Tuning a minibinder against a peptidase A2 domain protein

The target was a peptidase A2 domain-containing protein from an unclassified Nitrososphaerota archaeon, and the sequence used may be just one domain of it. The site centred on the target strand from R114 to D118. It also took in the flanking loop residues E111 to C113, W119 and E120, helix residues L107 and N108, and patches around N10 to R12 and T33 to N36.

Target sequence: MTNLQLTALNSRFYAPCTAHGEKIRNLHAMIDTGSNVTAVRSDICQDLSLLHAGTLPMGCVHGAHADMLVQRYFCTITLGKKDRRIIVYELGKLVEGGNAIDAILGLNMLEGCRMTLDWERMEGTLEV

Starting 66-residue binder: RRRARLYRITATIYRDAAGRPRYRLEVDAEVDGERRPLVLDLDREEIRELDALLSSDGGPEMELDL

This is the structural model for those sequences.
Amino acid sequence: MTNLQLTALNSRFYAPCTAHGEKIRNLHAMIDTGSNVTAVRSDICQDLSLLHAGTLPMGCVHGAHADMLVQRYFCTITLGKKDRRIIVYELGKLVEGGNAIDAILGLNMLEGCRMTLDWERMEGTLEV
Amino acid sequence: RRRARLYRITATIYRDAAGRPRYRLEVDAEVDGERRPLVLDLDREEIRELDALLSSDGGPEMELDL
């Protein structure tokens, strides 16, 4: 088990992690316990040249029922000492408290972890 | 139902027999001005409600049956 120190900002908690594609990038990743999926900012997905994992389907008739197209990618994310190869969803630009958010870590990254969030001290830990 | 302000949460995410995510929380809370420990077991909808409150100053608040 590895204990990660979380960063607290505006009552949200962020975990240190890295994303691996053609190169490795540190992520300012927000913890989102309510999300089933992990998402990474679109320009980061492109910068890492991640392999496409398909898109959400469009409507099947000539544009009559078209939905928003959501890009997905294969990505290896290192959290603590563990590497997980997952599918990430493309995240639009998101800013919290004046800082760009690179990623959202959802259940597929957080399952099996023990997480402590302390709003009184603005501290947190994640046991991976 | 009573309001609680949550100061610290230790959460374990697990799956029930049906494969649905569950969130076991060990909580340091304040209820009617009194600090007390609580143990909560929430489903995904309940944890999403909690996450929606995280932007509040001083941490999340919930209504609990106590």
């Amino acid at each position: 088990m590895t204990n990660l120190q979380l960063t607290a900002l505006n009552s949200r908690f962020y975990a240190p992690c890295t994303a691996h594609g053609e190169k490795i990038r540190n992520l300012h990743a927000m913890i989102d316990t309510g999300s089933n999926v992990t998402a990474v900012r679109s320009d980061i997905c492109q910068d890492l040249s991640l392999l496409h994992a398909g898109t959400l389907p469009m409507g099947c008739v000539h544009g009559a029922h078209a939905d928003m197209l959501v890009q997905r990618y294969f990505c290896t994310i290192t959290l603590g000492k563990k590497d997980r190869r997952i599918i990430v969803y493309e995240l639009g630009k998101l800013v919290e408290g004046g800082n760009a958010i690179d990623a959202i870590l959802g259940l597929n990254m957080l399952e099996g972890c023990r997480m402590t969030l302390d709003w009184e001290r603005m501290e947190g830990t994640l046991e991976v | 139902r009573r309001r609680a302000r949550l100061y610290r949460i230790t959460a374990t995410i697990y799956r029930d027999a049906a494969g649905r995510p569950r969130y076991r929380l060990e909580v340091d809370a304040e209820v009617d001005g009194e600090r007390r420990p609580l143990v909560l077991d929430l489903d995904r909808e309940e944890i999403r409600e909690l996450d929606a409150l995280l932007s509040s100053d001083g941490g999340p608040e919930m209504e609990l049956d106590l």

The binder's first strand paired with the target's, hydrogen bonding backbone to backbone from Y7, I9 and A11 to target W119, L117 and M115, respectively. All structures and effects described here came from computer predictions, and none was measured. Each variant was made from, and compared with, the best design so far, which I call the parent sequence.

Swapping in Y7F and R8L gave a weaker predicted binder. F7 kept the backbone bond to target W119 and still lay against E120. L8 covered target T116 and D118 as the arginine had, without putting a positive charge near target R121. The contacts offered no clear reason for the drop, and neither replacement could be singled out.

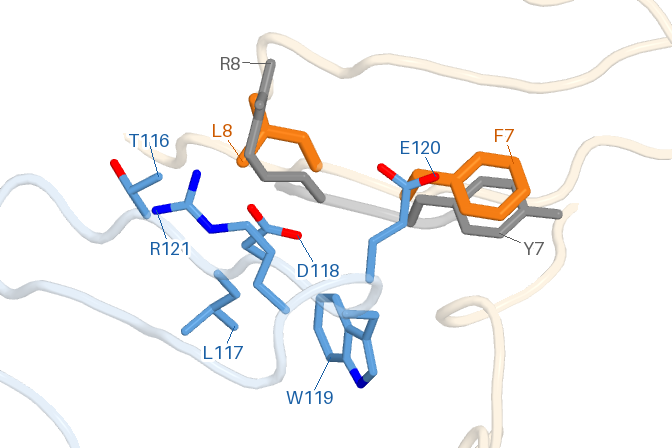
Y7F and R8L beside target T116 to R121, with old side chains in gray, new ones in orange and target residues in blue. In every panel, a dashed line is a polar contact in that particular model; the text goes by what most predictions agree on, which may be fewer bonds.

All told, the Y7S variant was predicted to bind more weakly. Serine preserved the backbone bond to target W119, but it offers E120 much less surface than a tyrosine ring, which may have mattered. Farther away, binder D51 traded its hydrogen bonds to target T33 and G34 for a salt bridge with target R12.

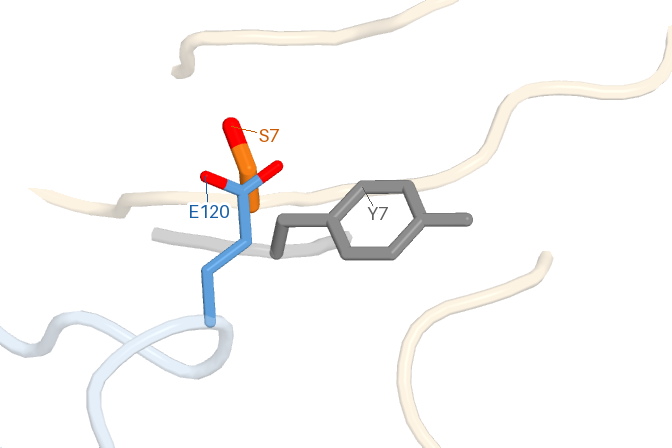
Y7S next to target E120.

With R8H and G59V, the parent sequence remained by far the better predicted binder. R8 had rested on target T116 and D118, while G59 only grazed W119. The variant could not be placed reliably on the target, so there were no new contacts to interpret.

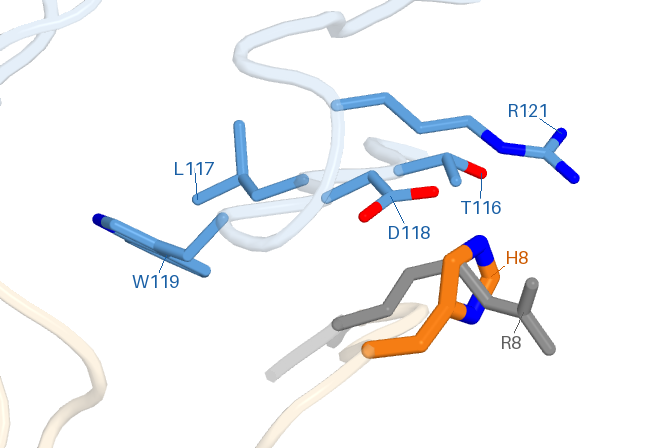
R8H with target T116, L117, D118, W119 and R121.

Predicted affinity for the variant with I9Y and R15H stayed about the same. The larger Y9 kept its backbone bond and lay against target L117 as well as W119. H15 made a hydrogen bond to target E111 where arginine had made a salt bridge, and binder R35 lost its salt bridge to target E120. Gains and losses may have cancelled, and the parent sequence was kept.

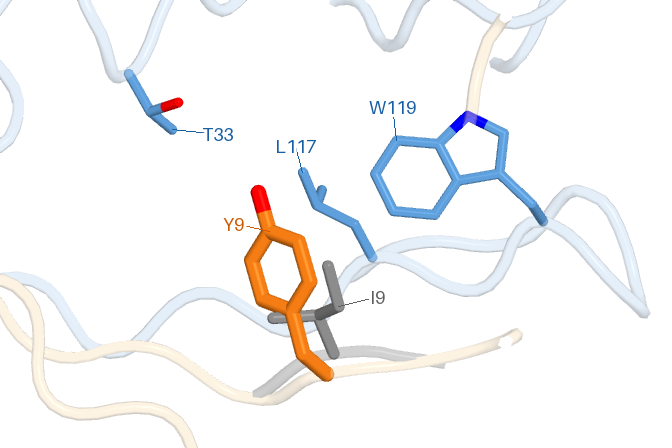
I9Y among target T33, L117 and W119.

The G59K variant was a worse predicted binder than the parent sequence. The loop glycine had brushed target W119, and the lysine found no lasting partner. So small a change in contacts did not explain the result.

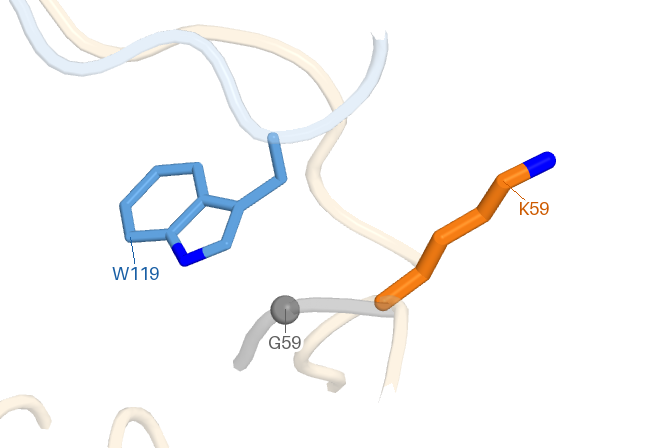
G59K near target W119.

The binder with R48S and A52P was a stronger predicted hit and became the parent sequence. Serine gave up the helix arginine's packing and hydrogen bond at target G34, and loop position 52 had no stable contact before or after. However, binder I13 gained backbone bonds to target G112 and C113, extending the strand pairing. Removing a long side chain or stiffening the loop may have let the binder settle differently, but the two were not tested apart.

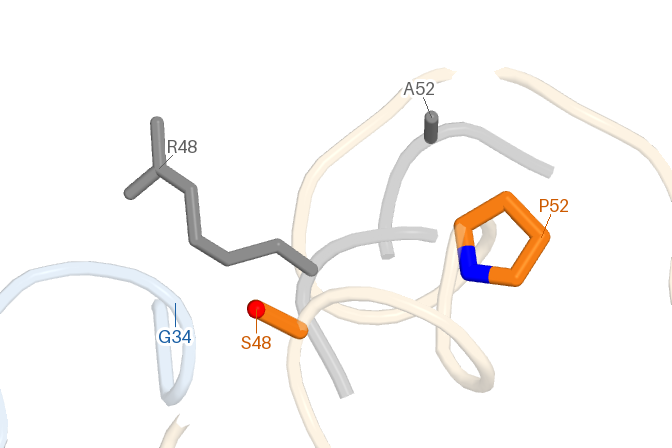
R48S and A52P, shown with target G34.

Swapping in I13P raised predicted affinity, and this replacement was carried forward too. Isoleucine had touched target L110 and E111 and made those new backbone bonds. Proline, which has no backbone NH to donate, instead nestled against target G112, C113 and R114. Binder T12 gained packing and a hydrogen bond with R114, while binder R15 lost its salt bridge to target E111. I inferred that a compact ring fitted the end of the paired strand well enough to outweigh the lost polar contacts.

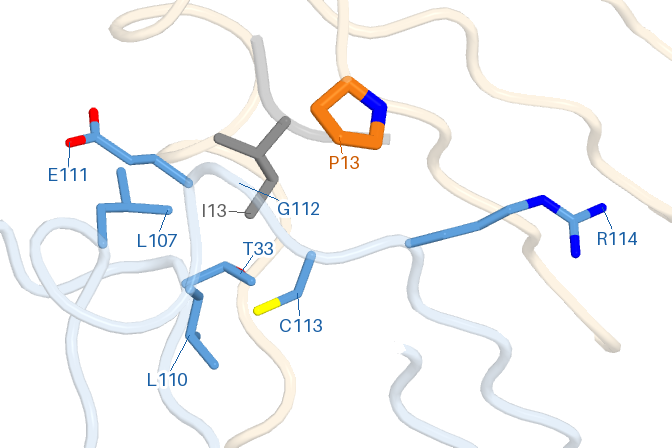
I13P with target T33, L107 and L110 to R114.

All told, the variant with A29L and L54Y was predicted to bind more strongly, and it became the parent sequence. Position 29, in the second strand, had no persistent target contact with either residue. In the loop, L54 had by now only skimmed target R12, whereas Y54 packed against it. Aromatic rings make good partners for arginine, so Y54 was a plausible contributor, although L29 could have helped within the binder's own fold.

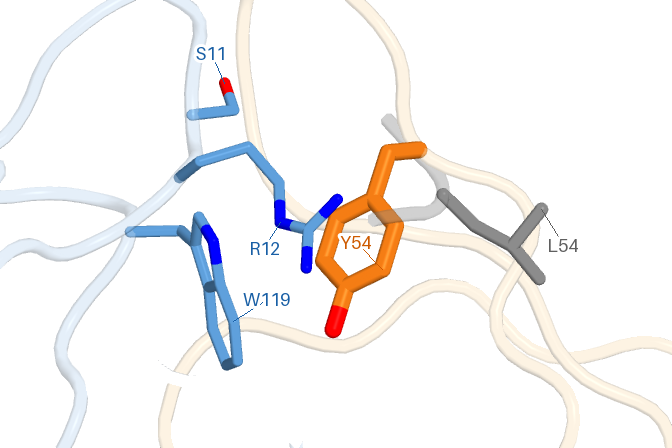
L54Y beside target S11, R12 and W119.

With S48L and P60A, the parent sequence was about matched in predicted binding and stayed in place. Leucine turned the serine's glancing contacts into packing against target G34, S35, N36 and L107, and A60 still sat on target W119 as proline had. The added contact brought no net benefit in this pairing.

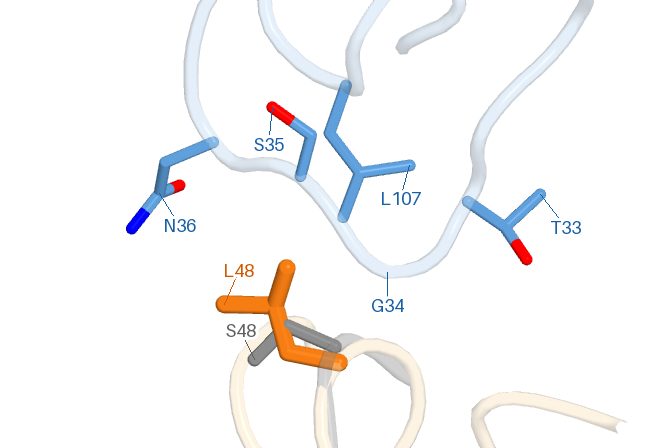
S48L among target T33 to N36 and L107.

Predicted affinity for I9Y on its own fell sharply. As before, tyrosine kept the backbone bond and touched target L117 and W119, but the binder shifted on the target. Binder T12 lost its hydrogen bond to target R114, and P13 left target G112 and C113 for L110. Since I9Y had been tolerated alongside R15H in the starting design, the bulkier ring may have been at odds specifically with the fit established since then.

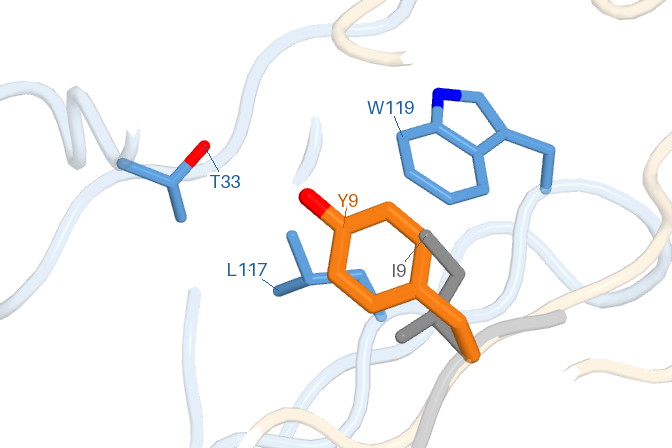
I9Y with target T33, L117 and W119.

The G59V variant was about as good a predicted binder as the parent sequence and was not adopted. Valine, like glycine, made only faint contact with target W119. Glycine was therefore not essential here. That cast suspicion on R8H in the earlier pair, though the background had changed in between.

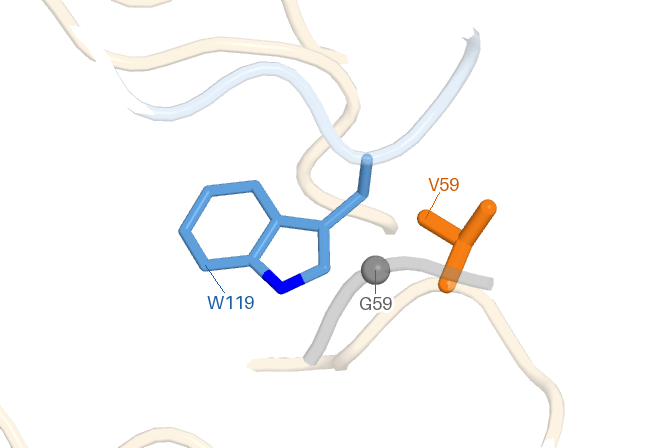
G59V near target W119.

The binder with T12S was a comparable predicted hit, and threonine was retained. Both residues lay against target R114 and hydrogen bonded to it, suggesting that a small hydroxyl side chain sufficed and the methyl group added little.

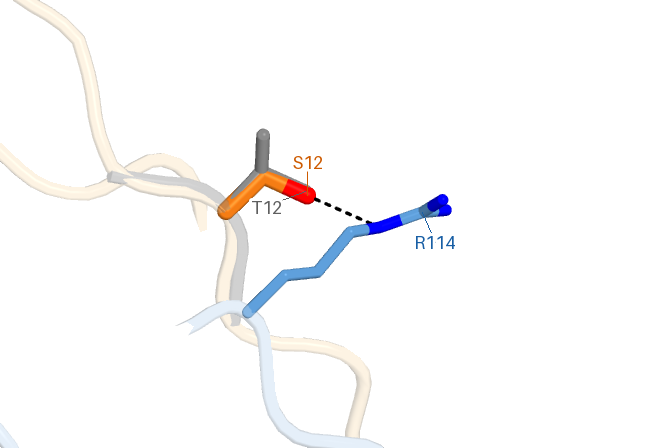
Binder T12S against target R114.

Swapping in S55W left the binder weaker in the prediction. The backbone of S55 had hydrogen bonded to target S11. Tryptophan packed on target R12 instead, while binder G58 also lost its backbone bond to S11 and binder I47 came off target L107. The large ring seemed to buy its contact at the cost of the loop's existing fit.

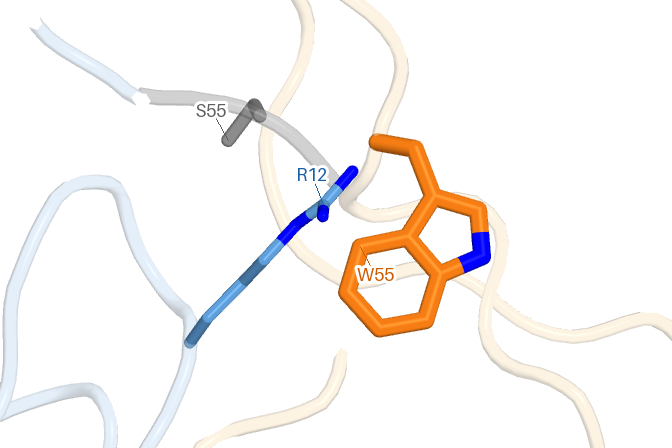
S55W beside target R12, with the old binder laid onto the new pose.

All told, the variant with Y7E and S56R was predicted to bind far more weakly. E7 made backbone bonds to target W119 and E120, but it put a negative charge beside E120, where the tyrosine ring had rested. S56 had lightly touched target N10 and S11. Arginine there found no regular partner, and binder G58 lost its bond to S11. Charge repulsion and a disturbed loop were both plausible causes.

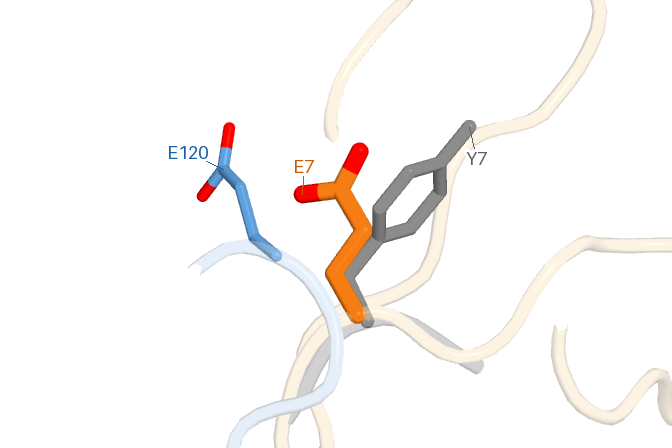
Y7E next to target E120.

With R8K and Y54L, the parent sequence was still the better predicted binder. Lysine kept the positive charge and the contact with target D118, and also touched T116. Returning to L54 reduced the packing on target R12 to a graze, and the bond from binder G58 to target S11 disappeared. This was consistent with a useful role for Y54, but R8K could have shared the blame.

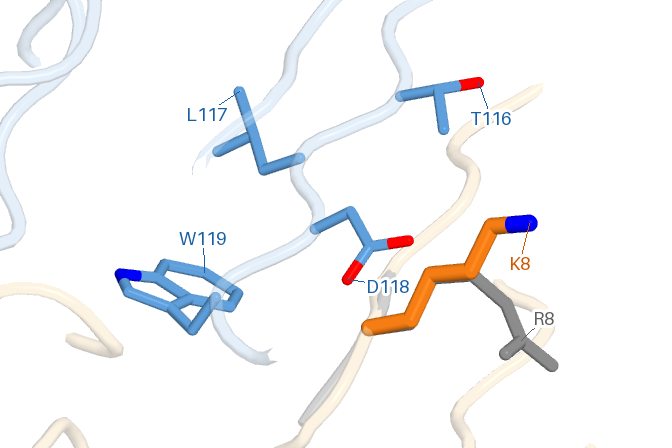
R8K with target T116 to W119.

Predicted affinity for the variant with L6H and A11E dropped steeply. Binder L6 had packed on target W119, and binder A11 had paired with the backbone of target M115. No dependable binding arrangement emerged. Putting polar side chains at these nonpolar positions may have disrupted the strand pairing, though either replacement could have been responsible.

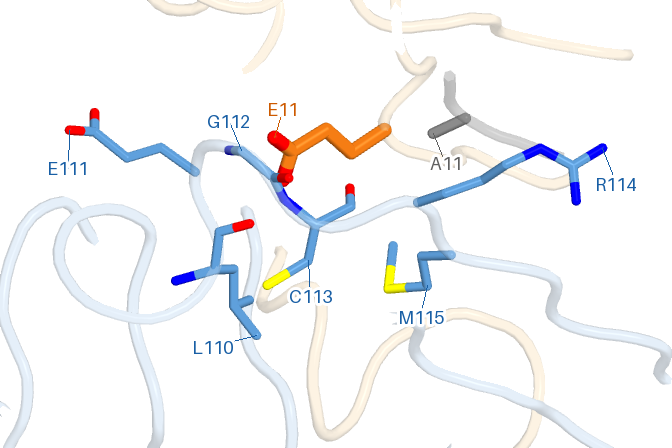
Binder A11E near target L110 to M115, with the variant laid onto the earlier design's pose.

The variant with L6I and R44P was about as good a predicted binder as the parent sequence, which was kept. Isoleucine preserved the packing on target W119. Proline hardly reached target L107 and gave up the arginine's hydrogen bond to N36 and salt bridge to E111. Meanwhile, binder Y23 gained a hydrogen bond to target G112 and binder S48 packed on target G34. These may have compensated, or R44 may have contributed less than its contacts suggested.

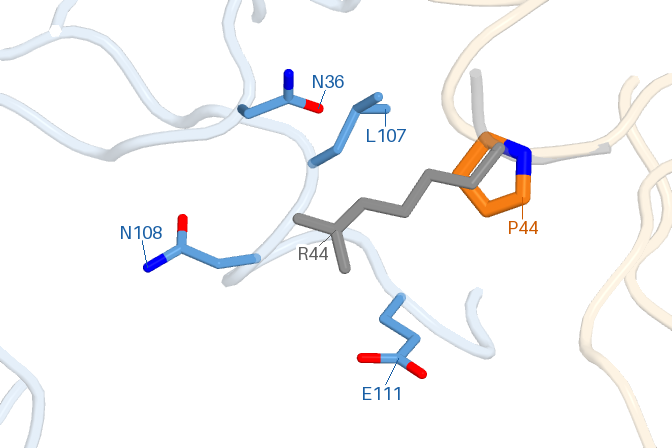
R44P with target N36, L107, N108 and E111.

The best design overall carried I13P, A29L, R48S, A52P and L54Y. It had a confidently modelled interface and was predicted to bind far better than the starting design.

Final binder: RRRARLYRITATPYRDAAGRPRYRLEVDLEVDGERRPLVLDLDREEISELDPLYSSDGGPEMELDL

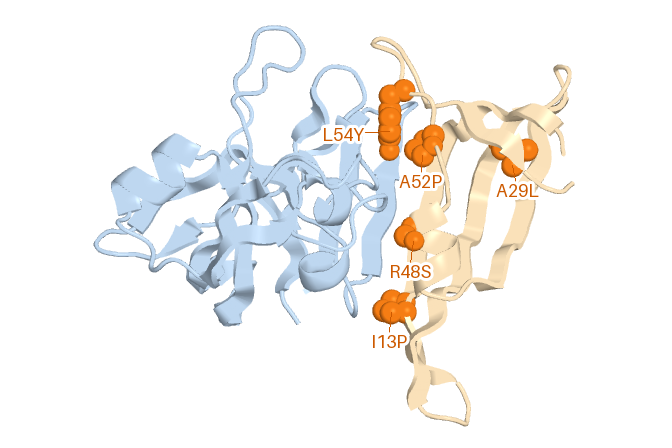
The whole final complex, with the target in pale blue, the binder in pale orange and side chains that differ from the start as orange spheres.

For this target, the predictions favored a binder strand paired through positions 7, 9 and 11 with target W119, L117 and M115. Along that strand they favored leucine or isoleucine at 6 and isoleucine at 9 against target W119, tyrosine at 7 against E120, threonine or serine at 12 against R114, and proline at 13 against G112 to R114. Arginine at 8 and alanine at 11 were the safest choices, although neither was varied alone. In the binder's loop, the preferred design had an aromatic residue at 54 on target R12, with the backbones of S55 and G58 bonded to target S11.

The predictions argued against serine at 7, tryptophan at 55, lysine at 59, and tyrosine at 9 in the later design. With less certainty, because they came in pairs, they also disfavored glutamate at 7 or 11, histidine at 6 or 8, and arginine at 56. Added side-chain contact tended to be a poor trade when it disturbed the fit at target G112 to R114 or the loop's hold on target S11.